# Fitting a nanobody to a universal stress protein

A β-strand beside a helix poses a mixed chemical problem. Its exposed backbone needs hydrogen-bond partners, nearby nonpolar side chains favor burial, and charged ones must keep their water or find a countercharge. A nanobody faced such a site on a universal stress protein from Sutterellaceae.

Target sequence: MKVLICTDGSTLSEKAVEAAIGVAKPLNAELVGITVIAEASLKGAPETVKRLKQIEEMTKEAGLDCTIKAVVAPAPWIGITETAKEEEVDFVVMASRGMGSIGSLLLGSETQKTLSSIDRPVLVVR

Starting nanobody: AVQLQASGGGFVQPGGSLRLSCAASGFADAILKMGWFRQAPGKEREFVSAIGIISGSTYYADSVKGRFTISRDNSKNTVYLQMNSLRAEDTATYYCAADLRYSSKDYYRFNYWGQGTQVTVSS

Predicted starting complex, target first:
Amino acid sequence: MKVLICTDGSTLSEKAVEAAIGVAKPLNAELVGITVIAEASLKGAPETVKRLKQIEEMTKEAGLDCTIKAVVAPAPWIGITETAKEEEVDFVVMASRGMGSIGSLLLGSETQKTLSSIDRPVLVVR
Amino acid sequence: AVQLQASGGGFVQPGGSLRLSCAASGFADAILKMGWFRQAPGKEREFVSAIGIISGSTYYADSVKGRFTISRDNSKNTVYLQMNSLRAEDTATYYCAADLRYSSKDYYRFNYWGQGTQVTVSS
């Protein structure tokens, strides 16, 4: 069993990582941890590496297998959808909003687009 | 693209030691995993060792465990393979590999490959 988690470095996405681990642990599921970036030149950027390091460290502390990578895509929802297919994940955990979205109770645009496009179960973390 | 330069091969007697180096360049800051494979004449290429660049987690084929040690240079995109207690069966071309993806389960899979360096263990 595989669980996909995407982080954008925000505190809400960190909560989503914690929730993904919480769900994966009783299932002994592997975490597939990604961050979506706009271009390949950003794969080695300190912020990109920091986000992936956080996921790997948290997953290792939980005793779970992990896969981490930076995903180049025009938008986060595209990267999430494509990775879910490529890695054959069983479900996706994501934050309700990303960095810089309006702080209303509604879902952010990337989360809405993911929900509209994906054919796997999604757990949305508020 | 990622470029890998392997070095340190040579001739050694059984029981001896060699240290292989692999330097990564080009997109090197994006590398999340590096490793070593080997191929003897007439045989399939086989996994030897791997290291996750972020966590430092290490993996070894059973045939080399306890004799070989993979490590990395903290300040460079360079990994090393320390090969001790060498045997005739270790004779092969050794290949460095790298990947921009890290998986604790699929630690043996790689997308980028360097040129080989020859290791010959003979009396």

All structures and binding outcomes here were computed, not measured. Residues are numbered sequentially along each chain, without an antibody numbering scheme.

At the start, the binder's third binding loop, CDR3, ran along the target strand from Cys66 to Lys69. CDR2 met the helix bearing Leu52, Lys53 and Glu56, while CDR1 reached the loop from Ser41 to Gly44. Each variant was built on the running best and compared with it.

## Aspartate in place of Ser55

Aspartate in place of Ser55, in CDR2, was expected to improve binding. Serine had hydrogen-bonded to target Glu56, whereas aspartate put a like charge beside it, so local chemistry did not explain the gain. The binder shifted, however, bringing its Phe27 against target Val72 and its Leu32 against target Leu52 and Lys69. This packing may have outweighed the repulsion. Asp55 was carried forward.

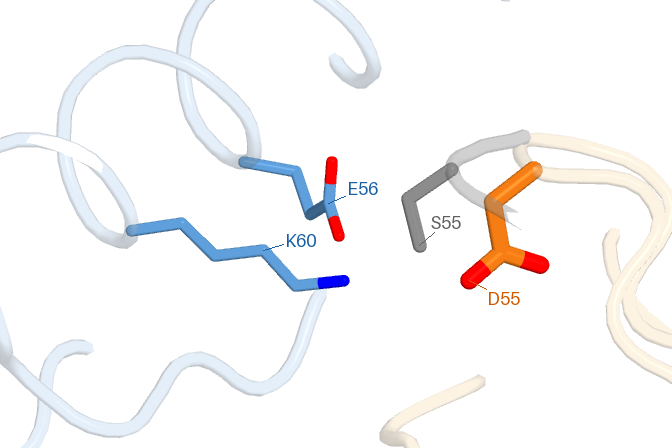
Aspartate (orange) in place of Ser55 (gray), with target Glu56 and Lys60 (blue). The close-ups each come from a single predicted structure, whose polar contacts are dashed; the text follows the consensus of the predictions, so the two can differ.

## Methionine in place of Ala30

The Met30 variant was predicted to bind about as well as the running best. In CDR1, alanine had only grazed the target, while methionine lay against target Ile37, Ala70 and Val72. Binder Leu100 lost its packing with Ala70, suggesting that one contact had been traded for another. Ala30 stayed.

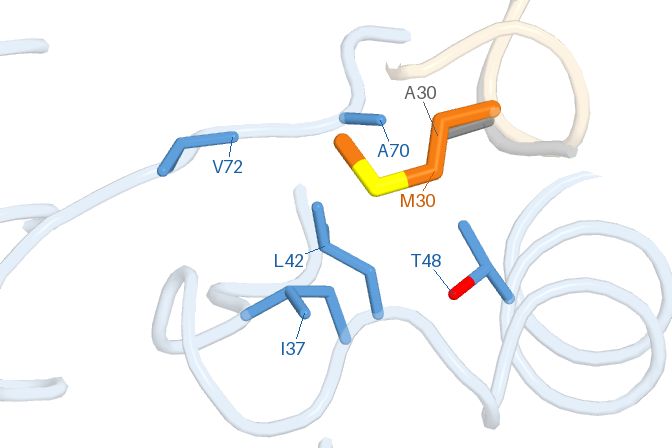
Methionine in place of Ala30, with target Ile37, Ala70 and Val72.

## Valine in place of Ile54, tryptophan in place of Leu100

According to the prediction, Val54 with Trp100 made the binder far worse at holding the target. The shorter valine lost target Val49. In CDR3, tryptophan kept the backbone hydrogen bond to target Ala70 and reached Val72, but neighboring binder Arg101 no longer rested on target Lys69. Either substitution could have been responsible, and neither was kept.

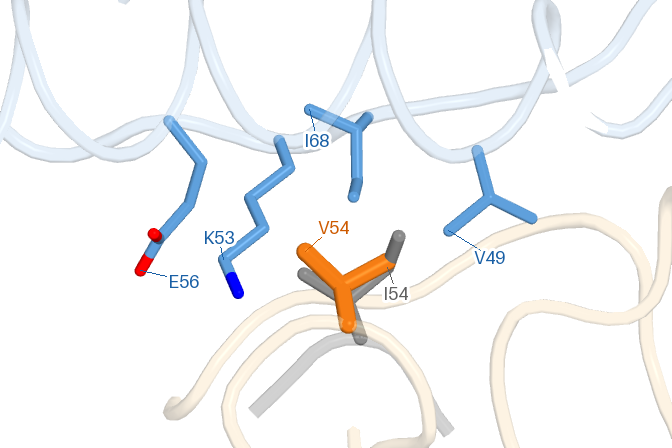
Valine in place of Ile54, with target Val49, Lys53, Glu56 and Ile68.

## Arginine in place of Ala30, valine in place of Tyr102

For Arg30 with Val102, the computed consequence was much weaker binding. Ala30 had made little contact, but Tyr102 in CDR3 had held target Ile68 through both packing and a backbone hydrogen bond. The variant could not be placed reliably, so the missing ring was only a possible cause. Both were dropped.

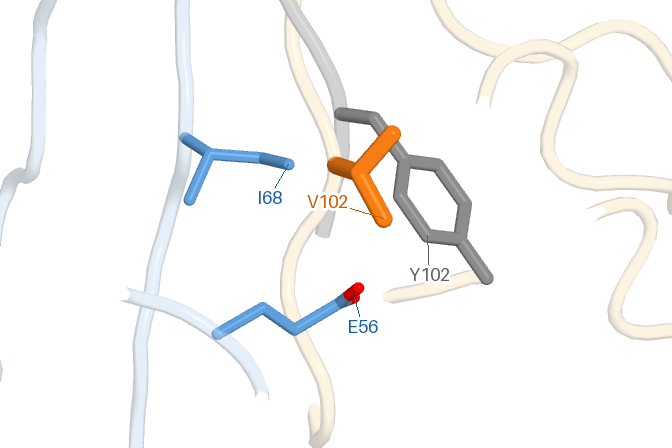
Valine in place of Tyr102, with target Glu56 and Ile68.

## Phenylalanine in place of Ala30, isoleucine in place of Leu100

Phe30 with Ile100 was expected to weaken binding. The binder shifted, and phenylalanine met target Ala40, Ala45 and Ala70, while isoleucine lost leucine's backbone hydrogen bond and packing with Ala70. The new contacts perhaps could not repay the looser strand pairing. The pair was set aside.

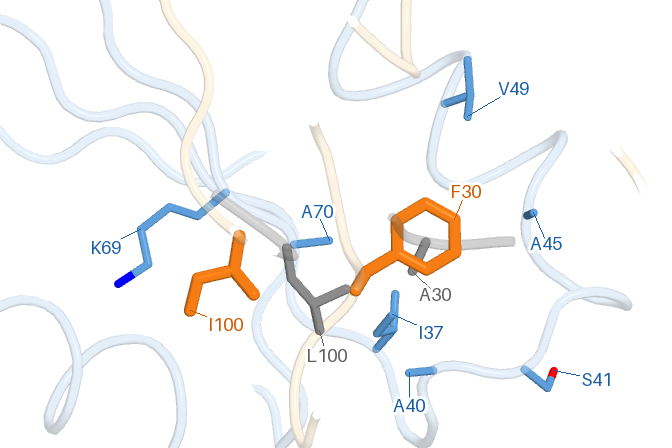
Phenylalanine in place of Ala30 and isoleucine in place of Leu100, with target Ala40, Ala45 and Ala70.

## Phenylalanine in place of Asp29, leucine in place of Ser103

The Phe29 and Leu103 variant was predicted to bind far less tightly than the running best. Asp29 in CDR1 had touched target Ala45, and Ser103 in CDR3 had sat against target Thr67. No dependable structure emerged to explain the loss, and neither substitution was retained.

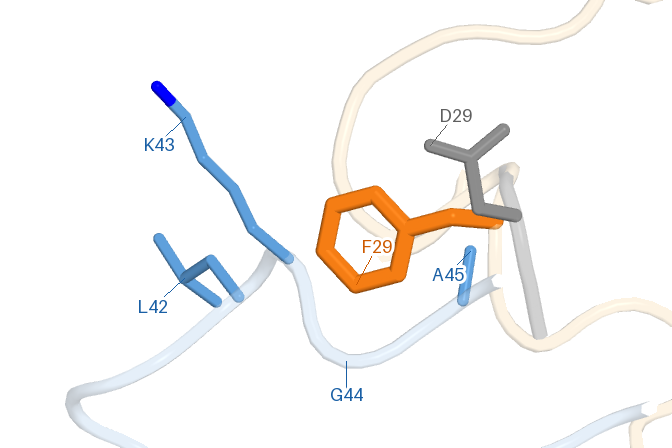
Phenylalanine in place of Asp29, overlaid on the earlier pose, with target Leu42 through Ala45.

## Leucine in place of Ile54

In the prediction, leucine in place of Ile54 made the binder better at holding the target. Isoleucine had contacted target Val49, Lys53 and Ile68. Leucine settled against Leu52 and Lys53, and binder Asp29 gained target Pro46. Since the two side chains are isomers, branching farther from the backbone probably suited the helix better. Leu54 joined the running best.

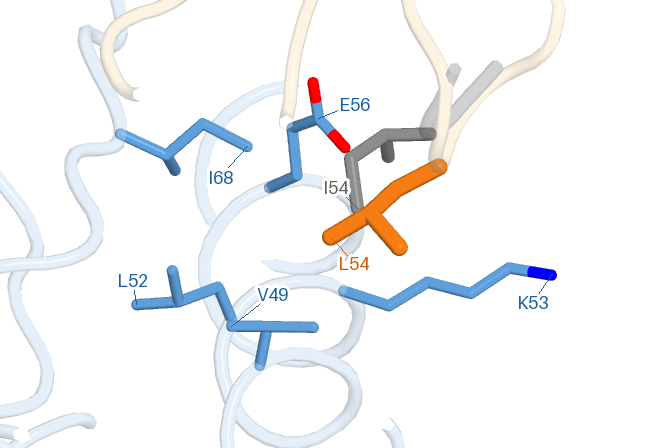
Leucine in place of Ile54, with target Val49, Leu52, Lys53 and Ile68.

## Valine in place of Leu100, glutamate in place of Ser103

With Val100 and Glu103, predicted binding worsened greatly. The original residues had held the target strand at Ala70 and Thr67, respectively. Their replacements may have disturbed that pairing, but the modelled complex was too uncertain to tell. Both were discarded.

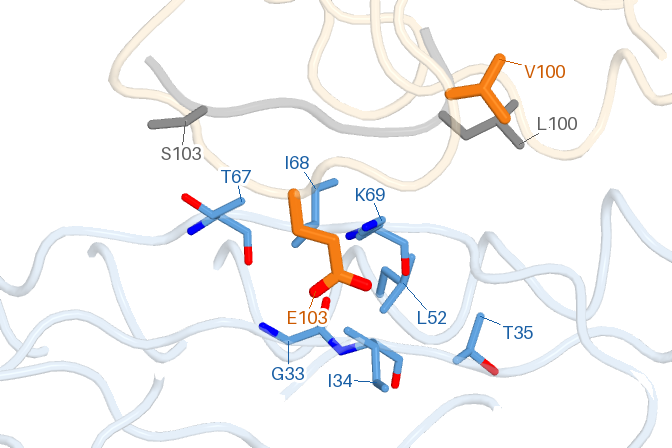
Valine in place of Leu100 and glutamate in place of Ser103, overlaid on the earlier pose, with target Thr67, Ile68 and Lys69.

## Phenylalanine in place of Asp29, lysine in place of Ser104

Phe29 with Lys104 was expected to improve binding. Phenylalanine exchanged aspartate's contacts with target Ala45 and Pro46 for Ile37 and Gly44. In CDR3, Ser104 had lacked a steady partner and lysine only brushed target Cys66, but binder Lys105 gained a salt bridge to target Glu30. Nonpolar burial, charge pairing or both could have helped, and both substitutions were carried forward. The result also cast suspicion on Leu103 in the earlier Phe29 variant.

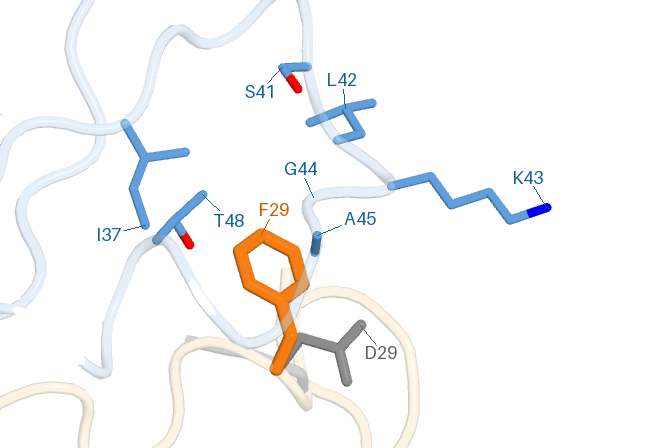
Phenylalanine in place of Asp29, with target Ile37, Gly44 and Ala45.

## Aspartate in place of Ser103, alanine in place of Lys104

The Asp103 and Ala104 variant was predicted to bind much less tightly than the running best. It had no trustworthy binding geometry. Ser103 had rested on target Thr67 while Lys104 made little contact, which pointed tentatively to position 103. Neither substitution was kept.

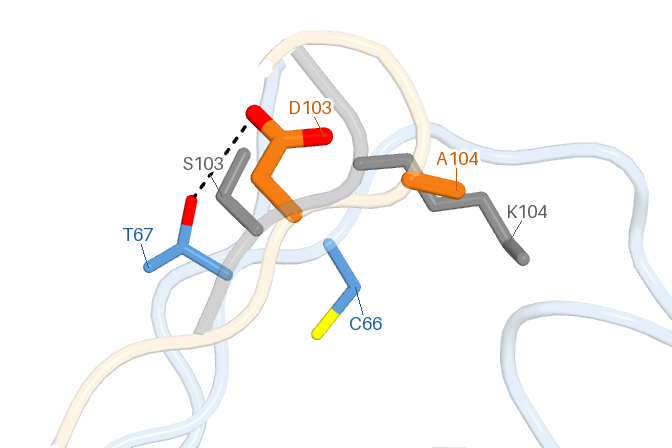
Aspartate in place of Ser103 and alanine in place of Lys104, with target Cys66 and Thr67.

## Phenylalanine in place of Tyr102

As modelled, phenylalanine in place of Tyr102 made the binder no better or worse at holding the target. Packing and backbone bonding with target Ile68 survived, contact with Glu56 disappeared, and binder Ser103 gained a hydrogen bond to target Thr67. The tyrosine hydroxyl thus seemed dispensable, although Tyr102 stayed.

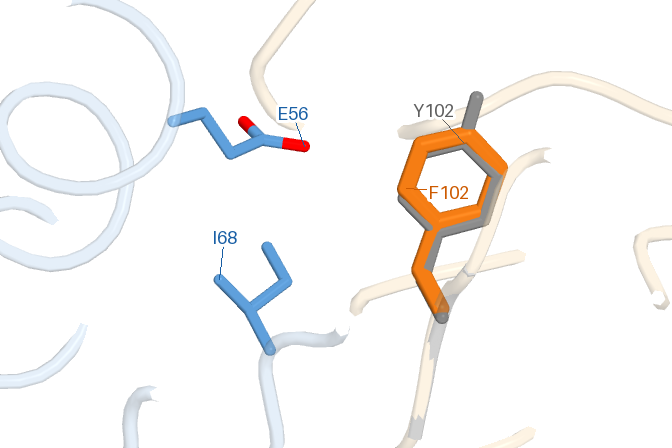
Phenylalanine in place of Tyr102, with target Glu56 and Ile68.

## Tyrosine in place of Leu32, tryptophan in place of Leu54

For Tyr32 with Trp54, the computed result was a large loss of binding. Tryptophan spread beyond leucine's contacts on the helix and hydrogen-bonded to target Glu56. However, the binder shifted, position 32 in CDR1 left target Leu52, Ile68 and Lys69 for Ala40, and the salt bridge to Glu30 broke. The larger rings may have displaced the binder, and both were rejected.

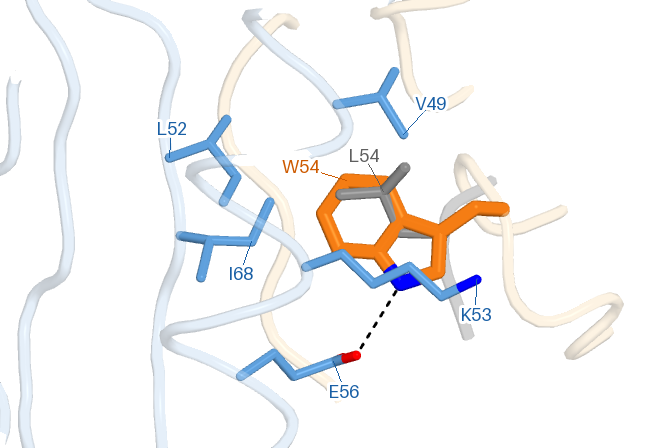
Tryptophan in place of Leu54, with target Val49, Leu52, Lys53, Glu56 and Ile68.

## Lysine in place of Tyr102

Lysine in place of Tyr102 was expected to weaken binding sharply. Tyrosine had lain against target Glu56 and Ile68. Although lysine might have paired with the glutamate, no reliable complex was obtained. Since phenylalanine had been tolerated, the position appeared to favor an aromatic ring over a flexible, charged chain. Tyr102 remained.

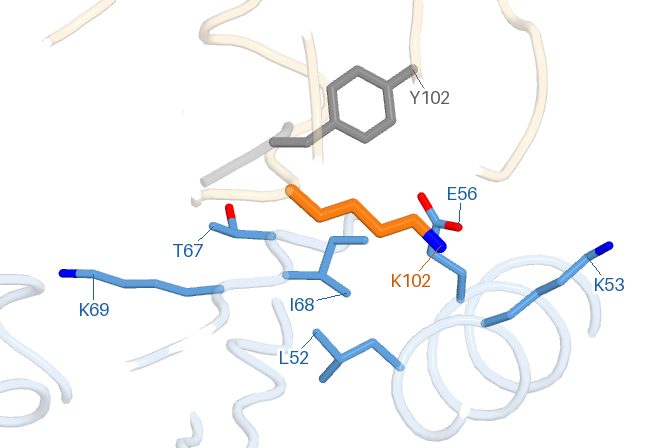
Lysine in place of Tyr102, overlaid on the earlier pose, with target Lys53, Glu56 and Ile68.

## Tyrosine in place of Asp55, arginine in place of Lys105

The Tyr55 and Arg105 variant was predicted to bind less tightly than the running best. Tyrosine removed the like-charge pairing, touched target Lys53 and Glu56, and hydrogen-bonded to Glu57. In CDR3, arginine lost lysine's salt bridge to target Glu30 and found no steady partner. That loss may have dominated, though it was not tested alone. Neither was adopted.

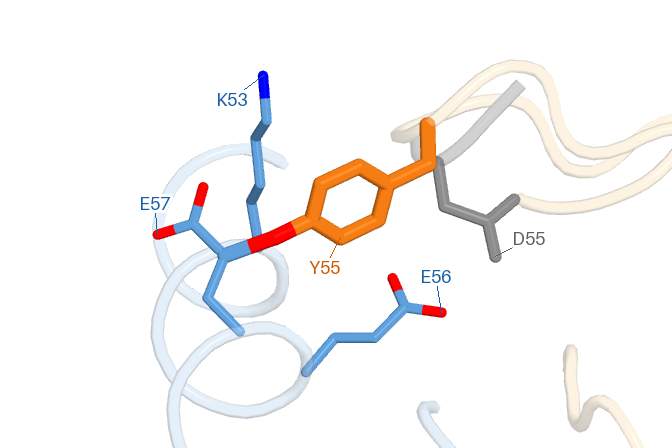
Tyrosine in place of Asp55, with target Lys53, Glu56 and Glu57.

## Asparagine in place of Gly52

According to the prediction, asparagine in place of the binder's Gly52 left its hold on the target about the same. This CDR2 position went from no steady contact to a hydrogen bond with target Glu56, which perhaps only repaid the cost of displacing water. Gly52 was retained.

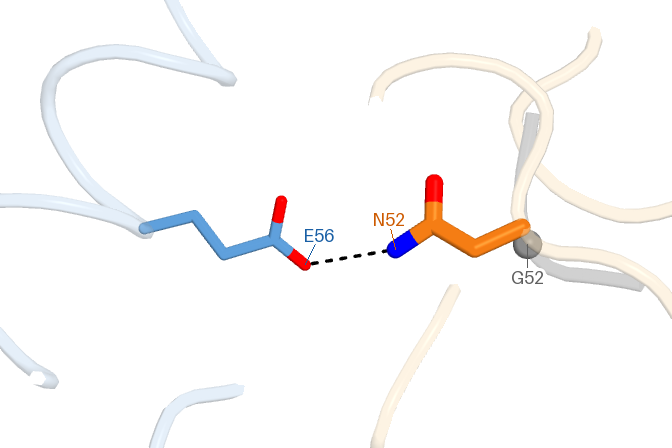
Asparagine in place of Gly52, with target Glu56.

## Asparagine in place of Asp55, leucine in place of Tyr102

With Asn55 and Leu102, computed binding fell steeply. Asparagine replaced the like-charge pairing with a hydrogen bond to target Glu56, while leucine lost Glu56 but kept both interactions with Ile68. These contacts did not explain so large a fall, though it fitted a preference for a ring at position 102. Both were dropped.

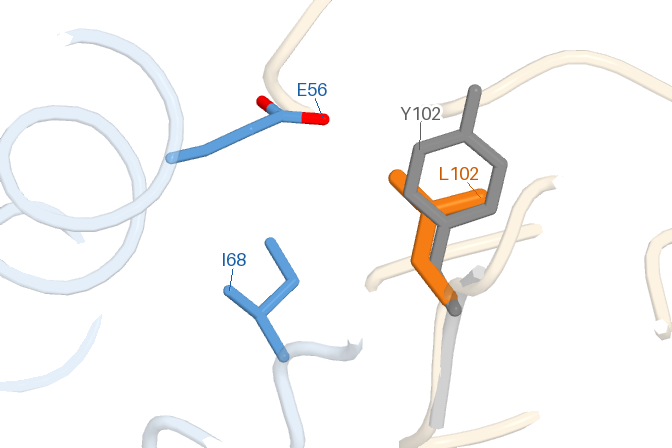
Leucine in place of Tyr102, with target Glu56 and Ile68.

## Lysine in place of Arg101

Lysine in place of Arg101, in CDR3, was expected to leave binding essentially unchanged. Like arginine, it lay across target Thr67 and Lys69 and formed a salt bridge with Glu87, so either long cation seemed adequate. Contacts elsewhere with target Glu56 and Glu30 lapsed, suggesting that the Glu30 bridge was not essential. Arg101 stayed.

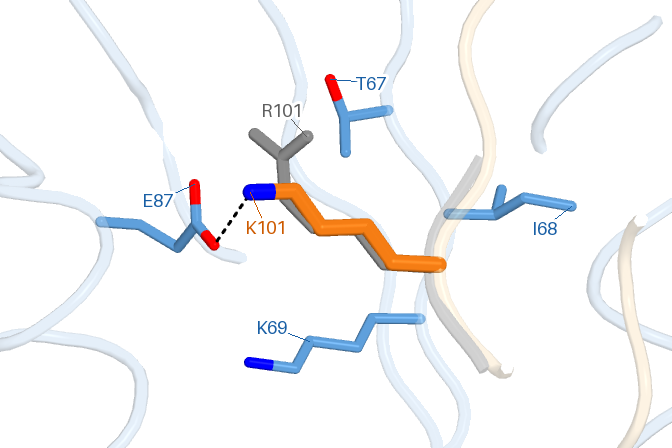
Lysine in place of Arg101, with target Thr67, Lys69 and Glu87.

## Isoleucine in place of Leu32, leucine in place of Ser103

The Ile32 and Leu103 variant was predicted to bind far less tightly than the running best. Leu32 had spanned target Leu52, Ile68 and Lys69, and Ser103 had adjoined Thr67. The variant had no dependable placement, and the two effects could not be separated. Neither substitution was kept.

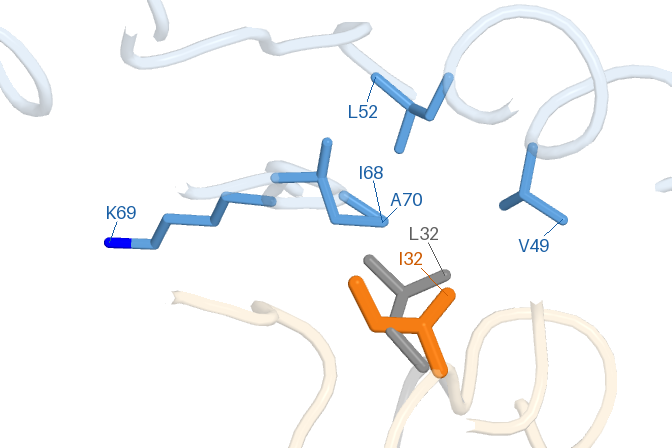
Isoleucine in place of Leu32, overlaid on the earlier pose, with target Leu52, Ile68 and Lys69.

## The resulting design and the target's preferences

The overall best carried Phe29, Leu54, Asp55 and Lys104. It was predicted to bind far better than the start, with a confidently modelled interface.

Final sequence: AVQLQASGGGFVQPGGSLRLSCAASGFAFAILKMGWFRQAPGKEREFVSAIGILDGSTYYADSVKGRFTISRDNSKNTVYLQMNSLRAEDTATYYCAADLRYSKKDYYRFNYWGQGTQVTVSS

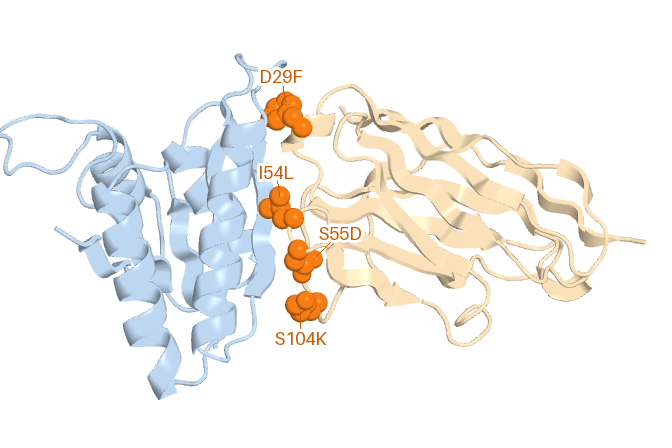
The final complex, with the target pale blue, the binder pale orange and side chains that differ from the start as orange spheres.

The predictions favored a CDR3 paired with the target strand, through backbone hydrogen bonds from binder Leu100 to Ala70 and from binder Tyr102 to Ile68. The preferred side chains were leucine at 100, arginine or lysine at 101 facing target Glu87, and tyrosine or phenylalanine at 102. A small serine seemed to suit 103, although its replacements were only tested in pairs.

Around this core, the predictions favored leucines at binder positions 32 and 54 against target Leu52, and aspartate at 55 despite the neighboring negative charge. They also favored Phe29 together with Lys104, a combination that placed a ring on target Ile37 and binder Lys105 beside target Glu30.

They disfavored variants that removed the ring at 102, put bulk or negative charge at 103, or replaced the leucines at 32, 54 and 100 with β-branched or large aromatic residues, though much of that evidence came from paired substitutions. Extra contacts from binder positions 30 and 52 brought no predicted gain.